Target, a MaoC-like domain-containing protein from Hyphomicrobiales: MSGARLPAIGERTPDWRIGPFDAAALQAYAAASGDANPLHLDDDLAHAIGFPAPPVHGMKLLAAFEPLLCAWRRDLFLARLSAKFVQPVLRGEEVTLSGRVLRSSPEEGVFLRLLAYGATRAPALVGEALMTAPRKFRP

Starting design, an 88-residue minibinder: MLSVELIFDPDEPGRVVAIFIHVDPGDDLEVVDVDAKPDGDLQIIRIRAIHRSDGSERTFAYISPNASNFRLERMPDDPNSYIAVAVD

A model of the two together, with the target as the first chain:
Amino acid sequence: MSGARLPAIGERTPDWRIGPFDAAALQAYAAASGDANPLHLDDDLAHAIGFPAPPVHGMKLLAAFEPLLCAWRRDLFLARLSAKFVQPVLRGEEVTLSGRVLRSSPEEGVFLRLLAYGATRAPALVGEALMTAPRKFRP
Amino acid sequence: MLSVELIFDPDEPGRVVAIFIHVDPGDDLEVVDVDAKPDGDLQIIRIRAIHRSDGSERTFAYISPNASNFRLERMPDDPNSYIAVAVD
């Protein structure tokens, strides 16, 4: 280990931007994942339940945090990743992913609040991550 | 509303070895299976649920670089909470 310091309480990750996702991207995710819920693919169904466009799969947004967190701190192990899906991000919206350190100690690790949001200022995903020292540093 | 928490293996970074799942009380969903299927370099984790009212299926899928097979258990003290535990 290079002796890098733990992130400080209140420290923010970079704001990561992904998408916007078009219809082809959502179709590809549905095919690859097997989550073929027509809500994500059918404009008429989305409109019928009050969305102006099909929503992006929530799990797709959660999964994007995994490589981004690991790249943010390559010296830390991602131990836990969680989400509650509060509201949709819609097809065509650029998505912002962000994290803020809530706790940071050698004993407990680095605990982050995660947010994902699209065009609105209200979060679509509220989540958490725990990052810890890698286990293999005790020979 | 569905909440998920993925637990990763400290000895094999990126490998999902357990998943906690909570369905809000009053929601019309029951989780009935969790599996993971390899697809090239990726693992497709699928949480399968049914709507209690009509039995129709809903799948929530997480695409991951690594996961194991799972055994699904309902939590004994909370009928809306589940754990999927790696079986390898």

The site included the target's strand from Phe77 to Phe85, helical residues around Tyr29, Ser33, Met59 and Glu66, and the loop residues Gly34, Asp35, Asn37 and Arg135. The binder's first strand paired with the target's strand, while its fifth lay against the helices. All structures were computed, and every statement about binding rests on a prediction rather than a measurement.

Each design added mutations to the reference, the best binder so far, which initially was the starting design. Mutated positions are always the binder's.

The first design changed aspartate 39 to valine and threonine 59 to isoleucine, and predicted binding was weaker. Val39, on the third strand, only grazed target Ala32, as the aspartate had. Ile59, on the fifth, still lay against target Asp35, but without a hydroxyl to suit that charged neighbor. Nearby, binder Phe60 lost target Met59 and binder Ile63 lost target Ser33.

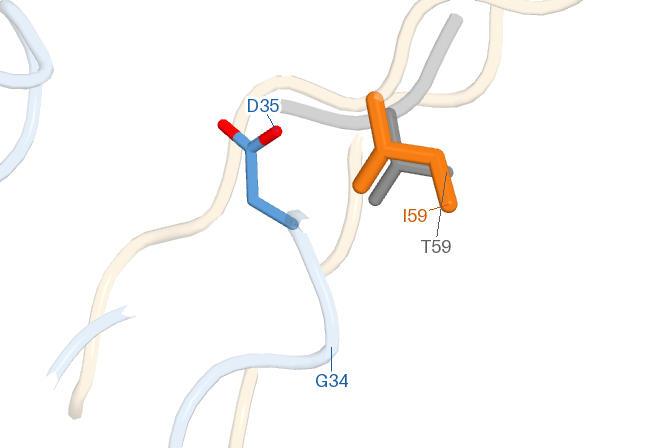
Threonine 59 to isoleucine beside target Gly34 and Asp35, with the old side chain gray, the new one orange and target residues blue. Each close-up shows one of several predicted models, with close polar atoms joined by dashes; a bond that most other predictions lack is treated as absent in the text.

Isoleucine 7 to valine with isoleucine 44 to serine gave stronger predicted binding. Val7 kept the first strand's contact with target Arg80. On the fourth strand, Ser44 still touched target Ser33 and added a hydrogen bond to its backbone, while binder Lys37 gained bonds to the backbone of target Ala31 and Ala32. A small polar residue plausibly suited this exposed backbone, though neither mutation was tested alone. This design became the reference.

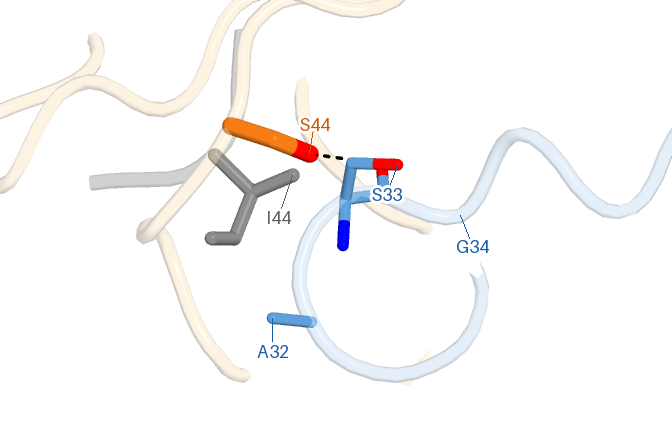
Isoleucine 44 to serine, with target Ala32, Ser33 and Gly34.

Changing aspartate 35 to glutamate and serine 44 to threonine was expected to hurt. Binder position 35 had no steady contact either way, and Thr44 kept the serine's interactions. Binder Arg46 gained a bond to the backbone of target Ser33, but binder Lys37 lost its bonds, perhaps because the extra methyl group shifted the local fit.

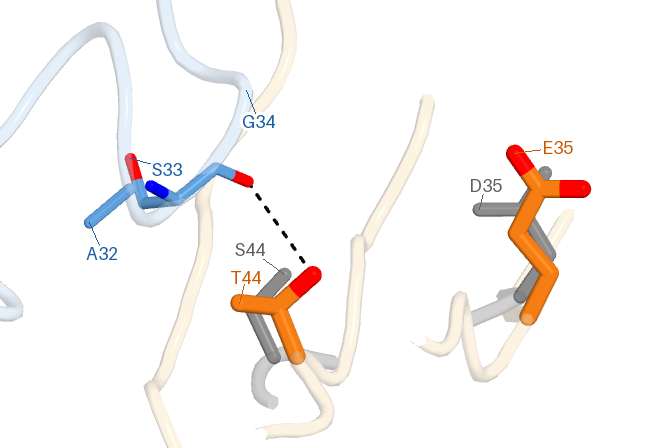
Serine 44 to threonine and aspartate 35 to glutamate, with target Ala32, Ser33 and Gly34.

With methionine 1 to tyrosine, glutamate 5 to asparagine and arginine 46 to proline, predicted binding weakened. Tyr1 settled against target Phe85 and Val86, which the methionine had only brushed. Neutral Asn5, however, gave up the salt bridge to target Arg80, a likely cost. Pro46 lost the arginine's faint contact with target Ser33 and Gly34, and the binder's Lys37 bonds disappeared.

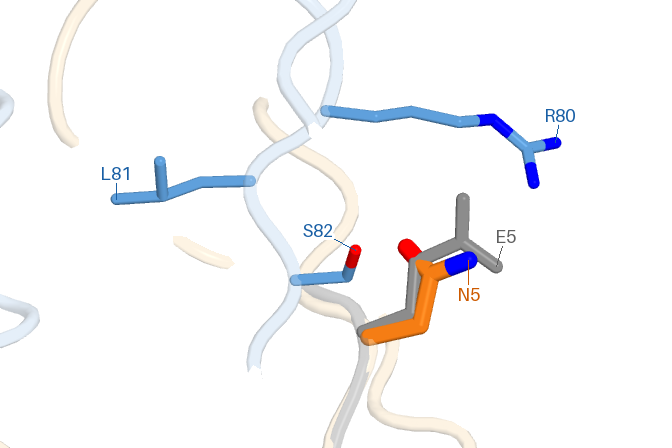
Glutamate 5 to asparagine, with target Arg80, Leu81 and Ser82.

Methionine 1 to tyrosine, this time with valine 4 to tryptophan, made predicted binding far weaker. Tyr1 rested on target Lys84, Phe85 and Val86. Trp4 kept the valine's backbone bond to target Ala83 and contacts with Met59 and Phe85, and also reached target Leu62. These gains did not explain the drop, although binder Lys37 again lost its bonds and the large ring may have fitted poorly.

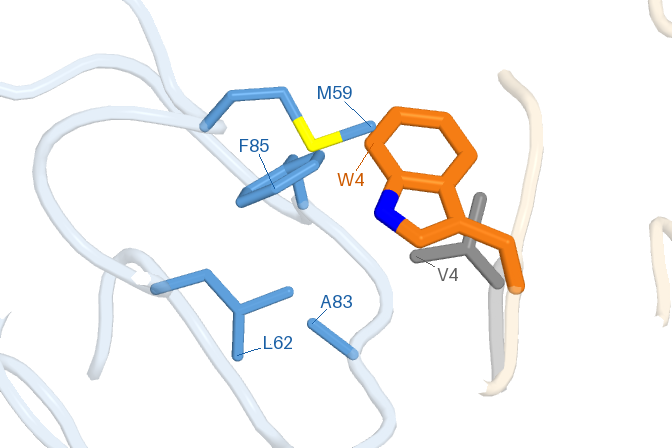
Valine 4 to tryptophan, with target Met59, Leu62, Ala83 and Phe85.

The next design carried phenylalanine 8 to glutamine and lysine 37 to valine, which together were expected to hurt greatly. Phe8, on the first strand, had nestled among target Glu66 and Phe77 through Leu81. Gln8 retained only the Phe77 contact and the backbone bond to Ala79, suggesting that a polar amide could not fill this largely hydrophobic pocket. Val37 could not replace the lysine's hydrogen bonds.

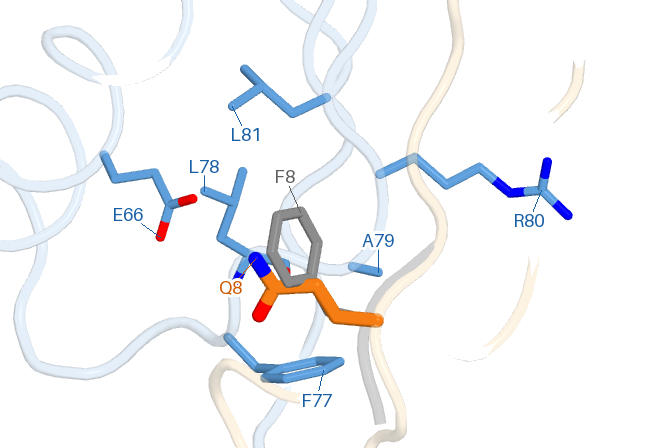
Phenylalanine 8 to glutamine, with target Glu66 and Phe77 through Leu81.

Alanine 61 to threonine and tyrosine 62 to phenylalanine, both on the fifth strand, left predicted binding much weaker. Thr61 added a hydrogen bond to target Ser33, but also bulk close to the helix. Lacking the hydroxyl, Phe62 lost the bond to target Glu66, along with contacts to target Leu62 and Ala63. Binder Lys37 and Phe60 also lost contacts, and either mutation could have been responsible.

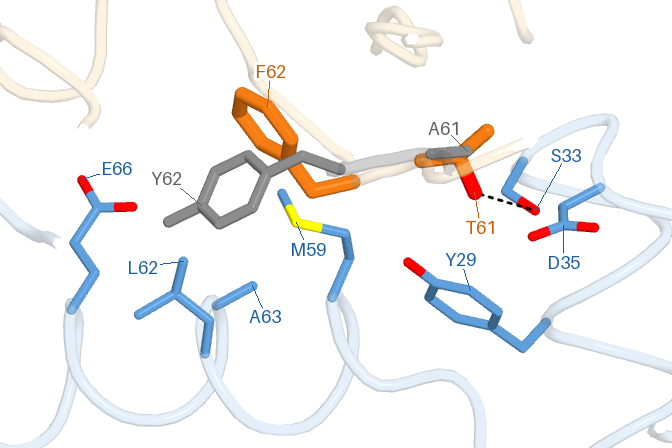
Alanine 61 to threonine and tyrosine 62 to phenylalanine, with target Tyr29, Ser33, Asp35, Met59, Leu62, Ala63 and Glu66.

Combining phenylalanine 8 to tryptophan, serine 44 to arginine and arginine 58 to histidine was expected to hurt. Trp8 stayed in the pocket but no longer packed against target Ala79. Arg44 bonded to the backbone of target Ala31 and Ala32, in place of binder Lys37, while giving up the serine's bond to target Ser33. His58 gained a bond to target Asn37. These exchanges pointed to no single cause.

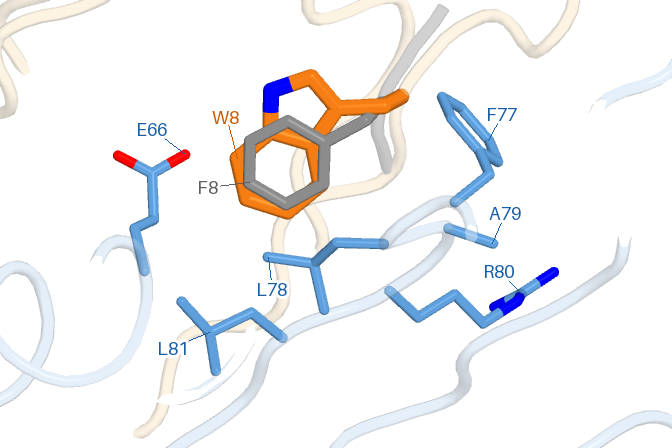
Phenylalanine 8 to tryptophan, with target Glu66 and Phe77 through Leu81.

For valine 7 to aspartate with phenylalanine 8 to methionine, predicted binding was weaker. Asp7 turned a packing contact with target Arg80 into a salt bridge. Met8, though, lost target Glu66, Phe77 and Arg80, and binder Pro10 came away from target Phe77. A flexible chain probably filled the pocket less well than a flat ring.

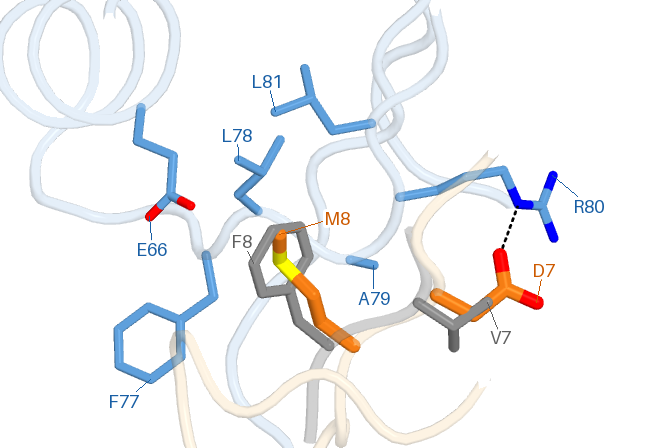
Phenylalanine 8 to methionine and valine 7 to aspartate, with target Glu66 and Phe77 through Leu81.

Glutamate 5 to proline, phenylalanine 20 to isoleucine and isoleucine 63 to leucine sharply weakened predicted binding. Pro5 lost the salt bridge to target Arg80, and neighboring binder Val4 lost its backbone bond to target Ala83, consistent with proline distorting the paired strand. Ile20 lost a marginal contact with target Arg80, and the binder's Lys37 bonds went too. Leu63 kept the isoleucine's partners.

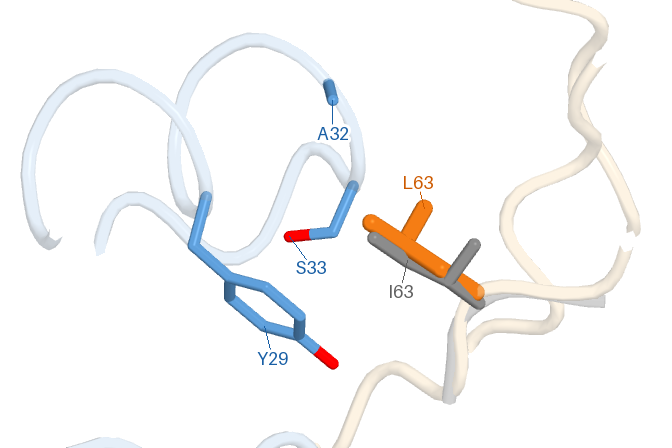
Isoleucine 63 to leucine, with target Tyr29, Ala32 and Ser33.

Another design paired glutamine 43 to tyrosine with alanine 61 to leucine, and was expected to hurt badly. Tyr43 lost a glancing contact with target Ala32. Leu61 pressed against target Tyr29 and Ser33 but left Asp35, while binder Lys37 lost its bonds and binder Ser44 its packing on target Ser33. The larger side chain may have wedged the sheet away from the helix.

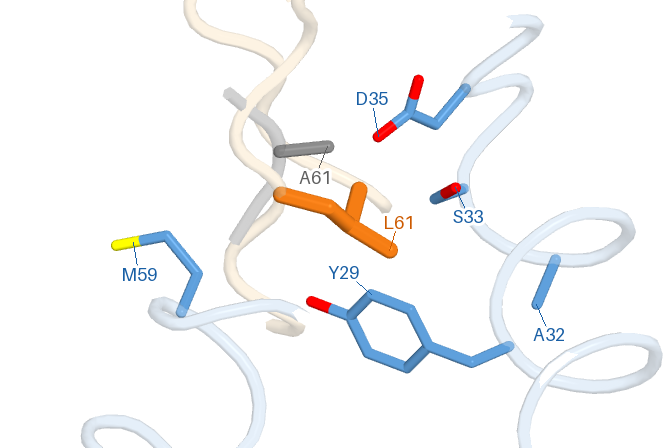
Alanine 61 to leucine, with target Tyr29, Ala32, Ser33, Asp35 and Met59.

When phenylalanine 8 to glutamine was combined with alanine 61 to leucine, predicted binding was far weaker. The binder could not be placed reliably, so no new contacts could be read. Both mutations had appeared in much weaker designs, and together they may have disturbed separate parts of the interface.

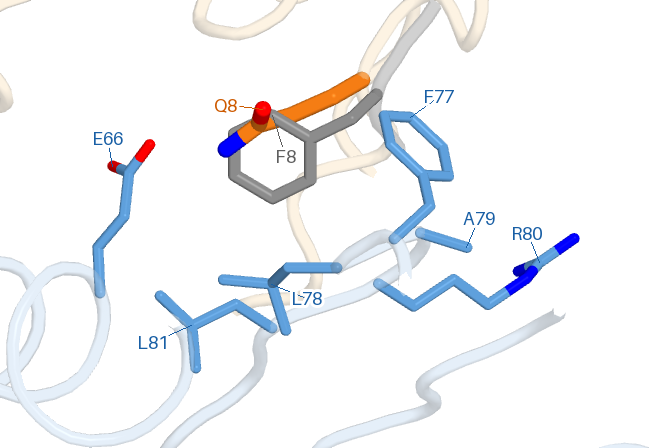
Phenylalanine 8 to glutamine, with target Glu66 and Phe77 through Leu81.

Phenylalanine 8 to tryptophan, proline 10 to serine and aspartate 11 to glutamate produced weaker predicted binding. Trp8 this time missed target Phe77. In the following loop, Ser10 lost the proline's contacts with target Phe77 and Arg135, and the longer Glu11 failed to keep the salt bridge to Arg135. This end of the interface appeared to depend on shape as well as charge.

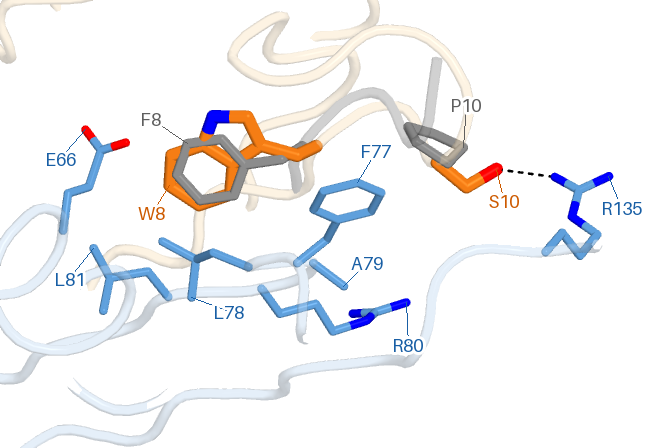
Phenylalanine 8 to tryptophan and proline 10 to serine, with target Glu66, Phe77 through Leu81 and Arg135.

Threonine 59 to asparagine plus tyrosine 62 to leucine was expected to hurt. Asn59 drew back from target Asp35. Like phenylalanine before it, leucine at binder position 62 touched only target Met59 and could not bond to target Glu66, which suggested a role for the tyrosine's hydroxyl. Binder Phe8 and Phe60 also lost contacts.

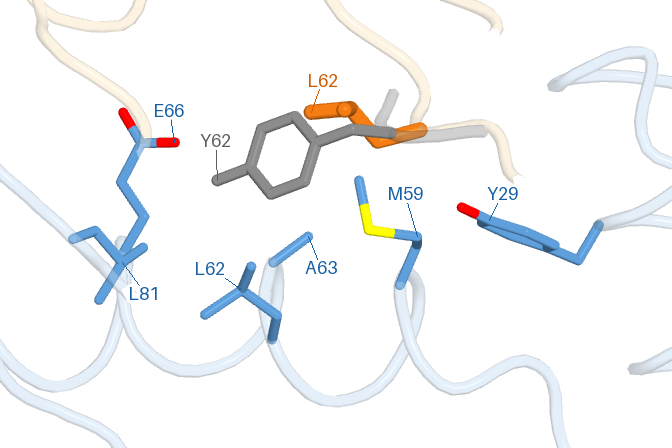
Tyrosine 62 to leucine, with target Tyr29, Met59, Leu62, Ala63, Glu66 and Leu81.

After leucine 2 to lysine, leucine 6 to glutamine and phenylalanine 60 to tryptophan, predicted binding was weaker. Lys2 and Gln6 preserved the backbone bonds to target Phe85 and Leu81. Trp60 only skimmed target Met59, on which the phenylalanine had rested, and binder Tyr62 lost target Leu62. The hydrophobic packing between strand and helix may have loosened.

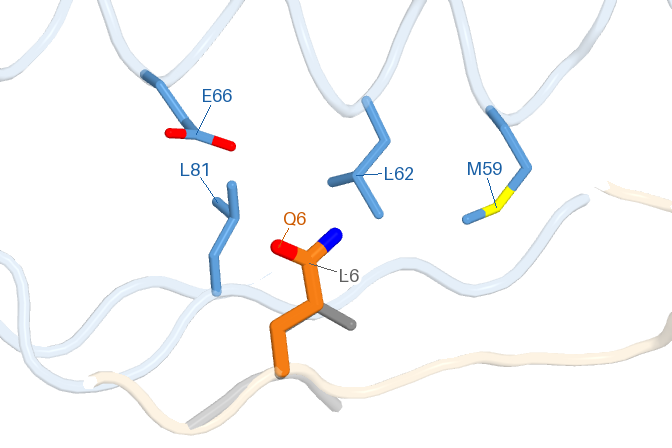
Leucine 6 to glutamine, with target Met59, Leu62, Glu66 and Leu81.

Aspartate 39 to valine, alanine 61 to glycine and serine 68 to alanine were together expected to help. Val39 now rested on target Ala32, while loop position 68 stayed out of contact. Gly61 shed the alanine's contacts with target Ser33 and Asp35 but kept its backbone bond to Tyr29. Binder Lys37 and Phe60 lost contacts, but binder Ser44 gained a bond to the backbone of target Ala32, and binder Arg46 to that of Ala32 and Ser33. Glycine may have let the sheet sit closer, which would fit the poor results with threonine and leucine, though its effect was not isolated. This design became the reference.

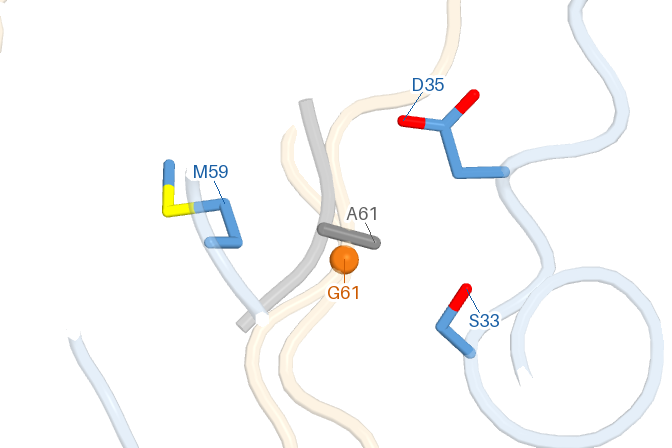
Alanine 61 to glycine, with target Ser33, Asp35 and Met59.

Arginine 58 to tyrosine with proline 65 to alanine left predicted binding about the same. Tyr58 touched target Asn37 more lightly than the arginine had, and Ala65 lost a faint contact with target Glu66. Both positions seemed peripheral, and the reference was kept.

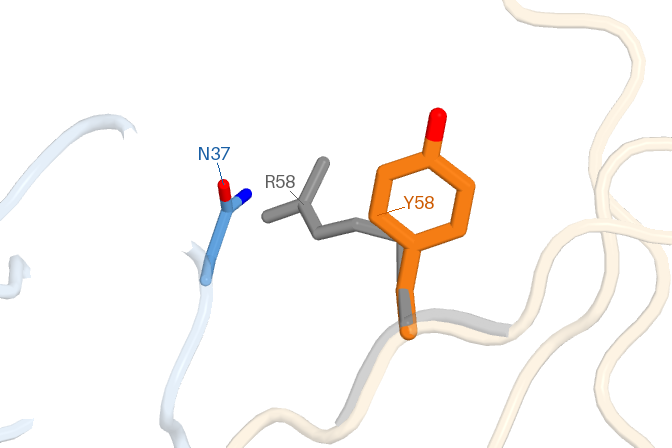
Arginine 58 to tyrosine, with target Asn37.

The best design carried Val7, Val39, Ser44, Gly61 and Ala68. Its modelled interface was confident, and its predicted binding was far stronger than at the start.

Final design: MLSVELVFDPDEPGRVVAIFIHVDPGDDLEVVDVDAKPVGDLQSIRIRAIHRSDGSERTFGYISPNAANFRLERMPDDPNSYIAVAVD

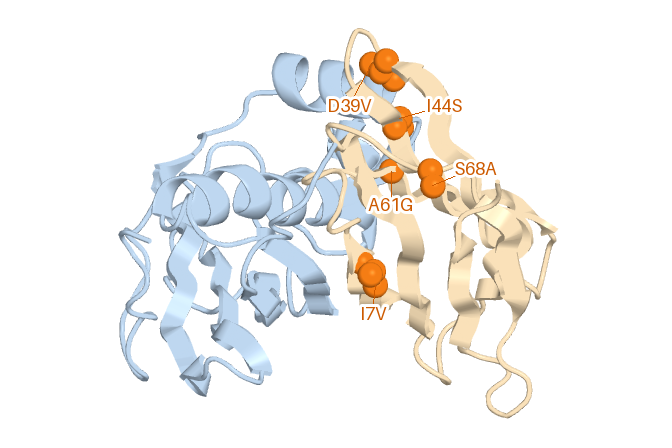
The final complex, with the target pale blue, the binder pale orange and side chains that differ from the start as orange spheres.

Since mutations always came in groups, preferences at single positions remained inferences. The predictions favored an undistorted first strand paired with target Ala79, Leu81 and Ala83, with a compact valine at binder position 4 and phenylalanine at 8 in the pocket beside target Phe77. They favored binder Glu5 and Asp11 opposite target Arg80 and Arg135, and binder Pro10 against target Phe77.

Along the helices, they favored binder Tyr62 bonded to target Glu66, very little bulk at binder position 61, and hydrogen-bond donors such as binder Ser44 and Arg46 facing the backbone of target Ala32 and Ser33. They argued against proline within the paired strand, larger residues at binder positions 4, 44 and 61, and any tested replacement for binder Phe8 or Tyr62.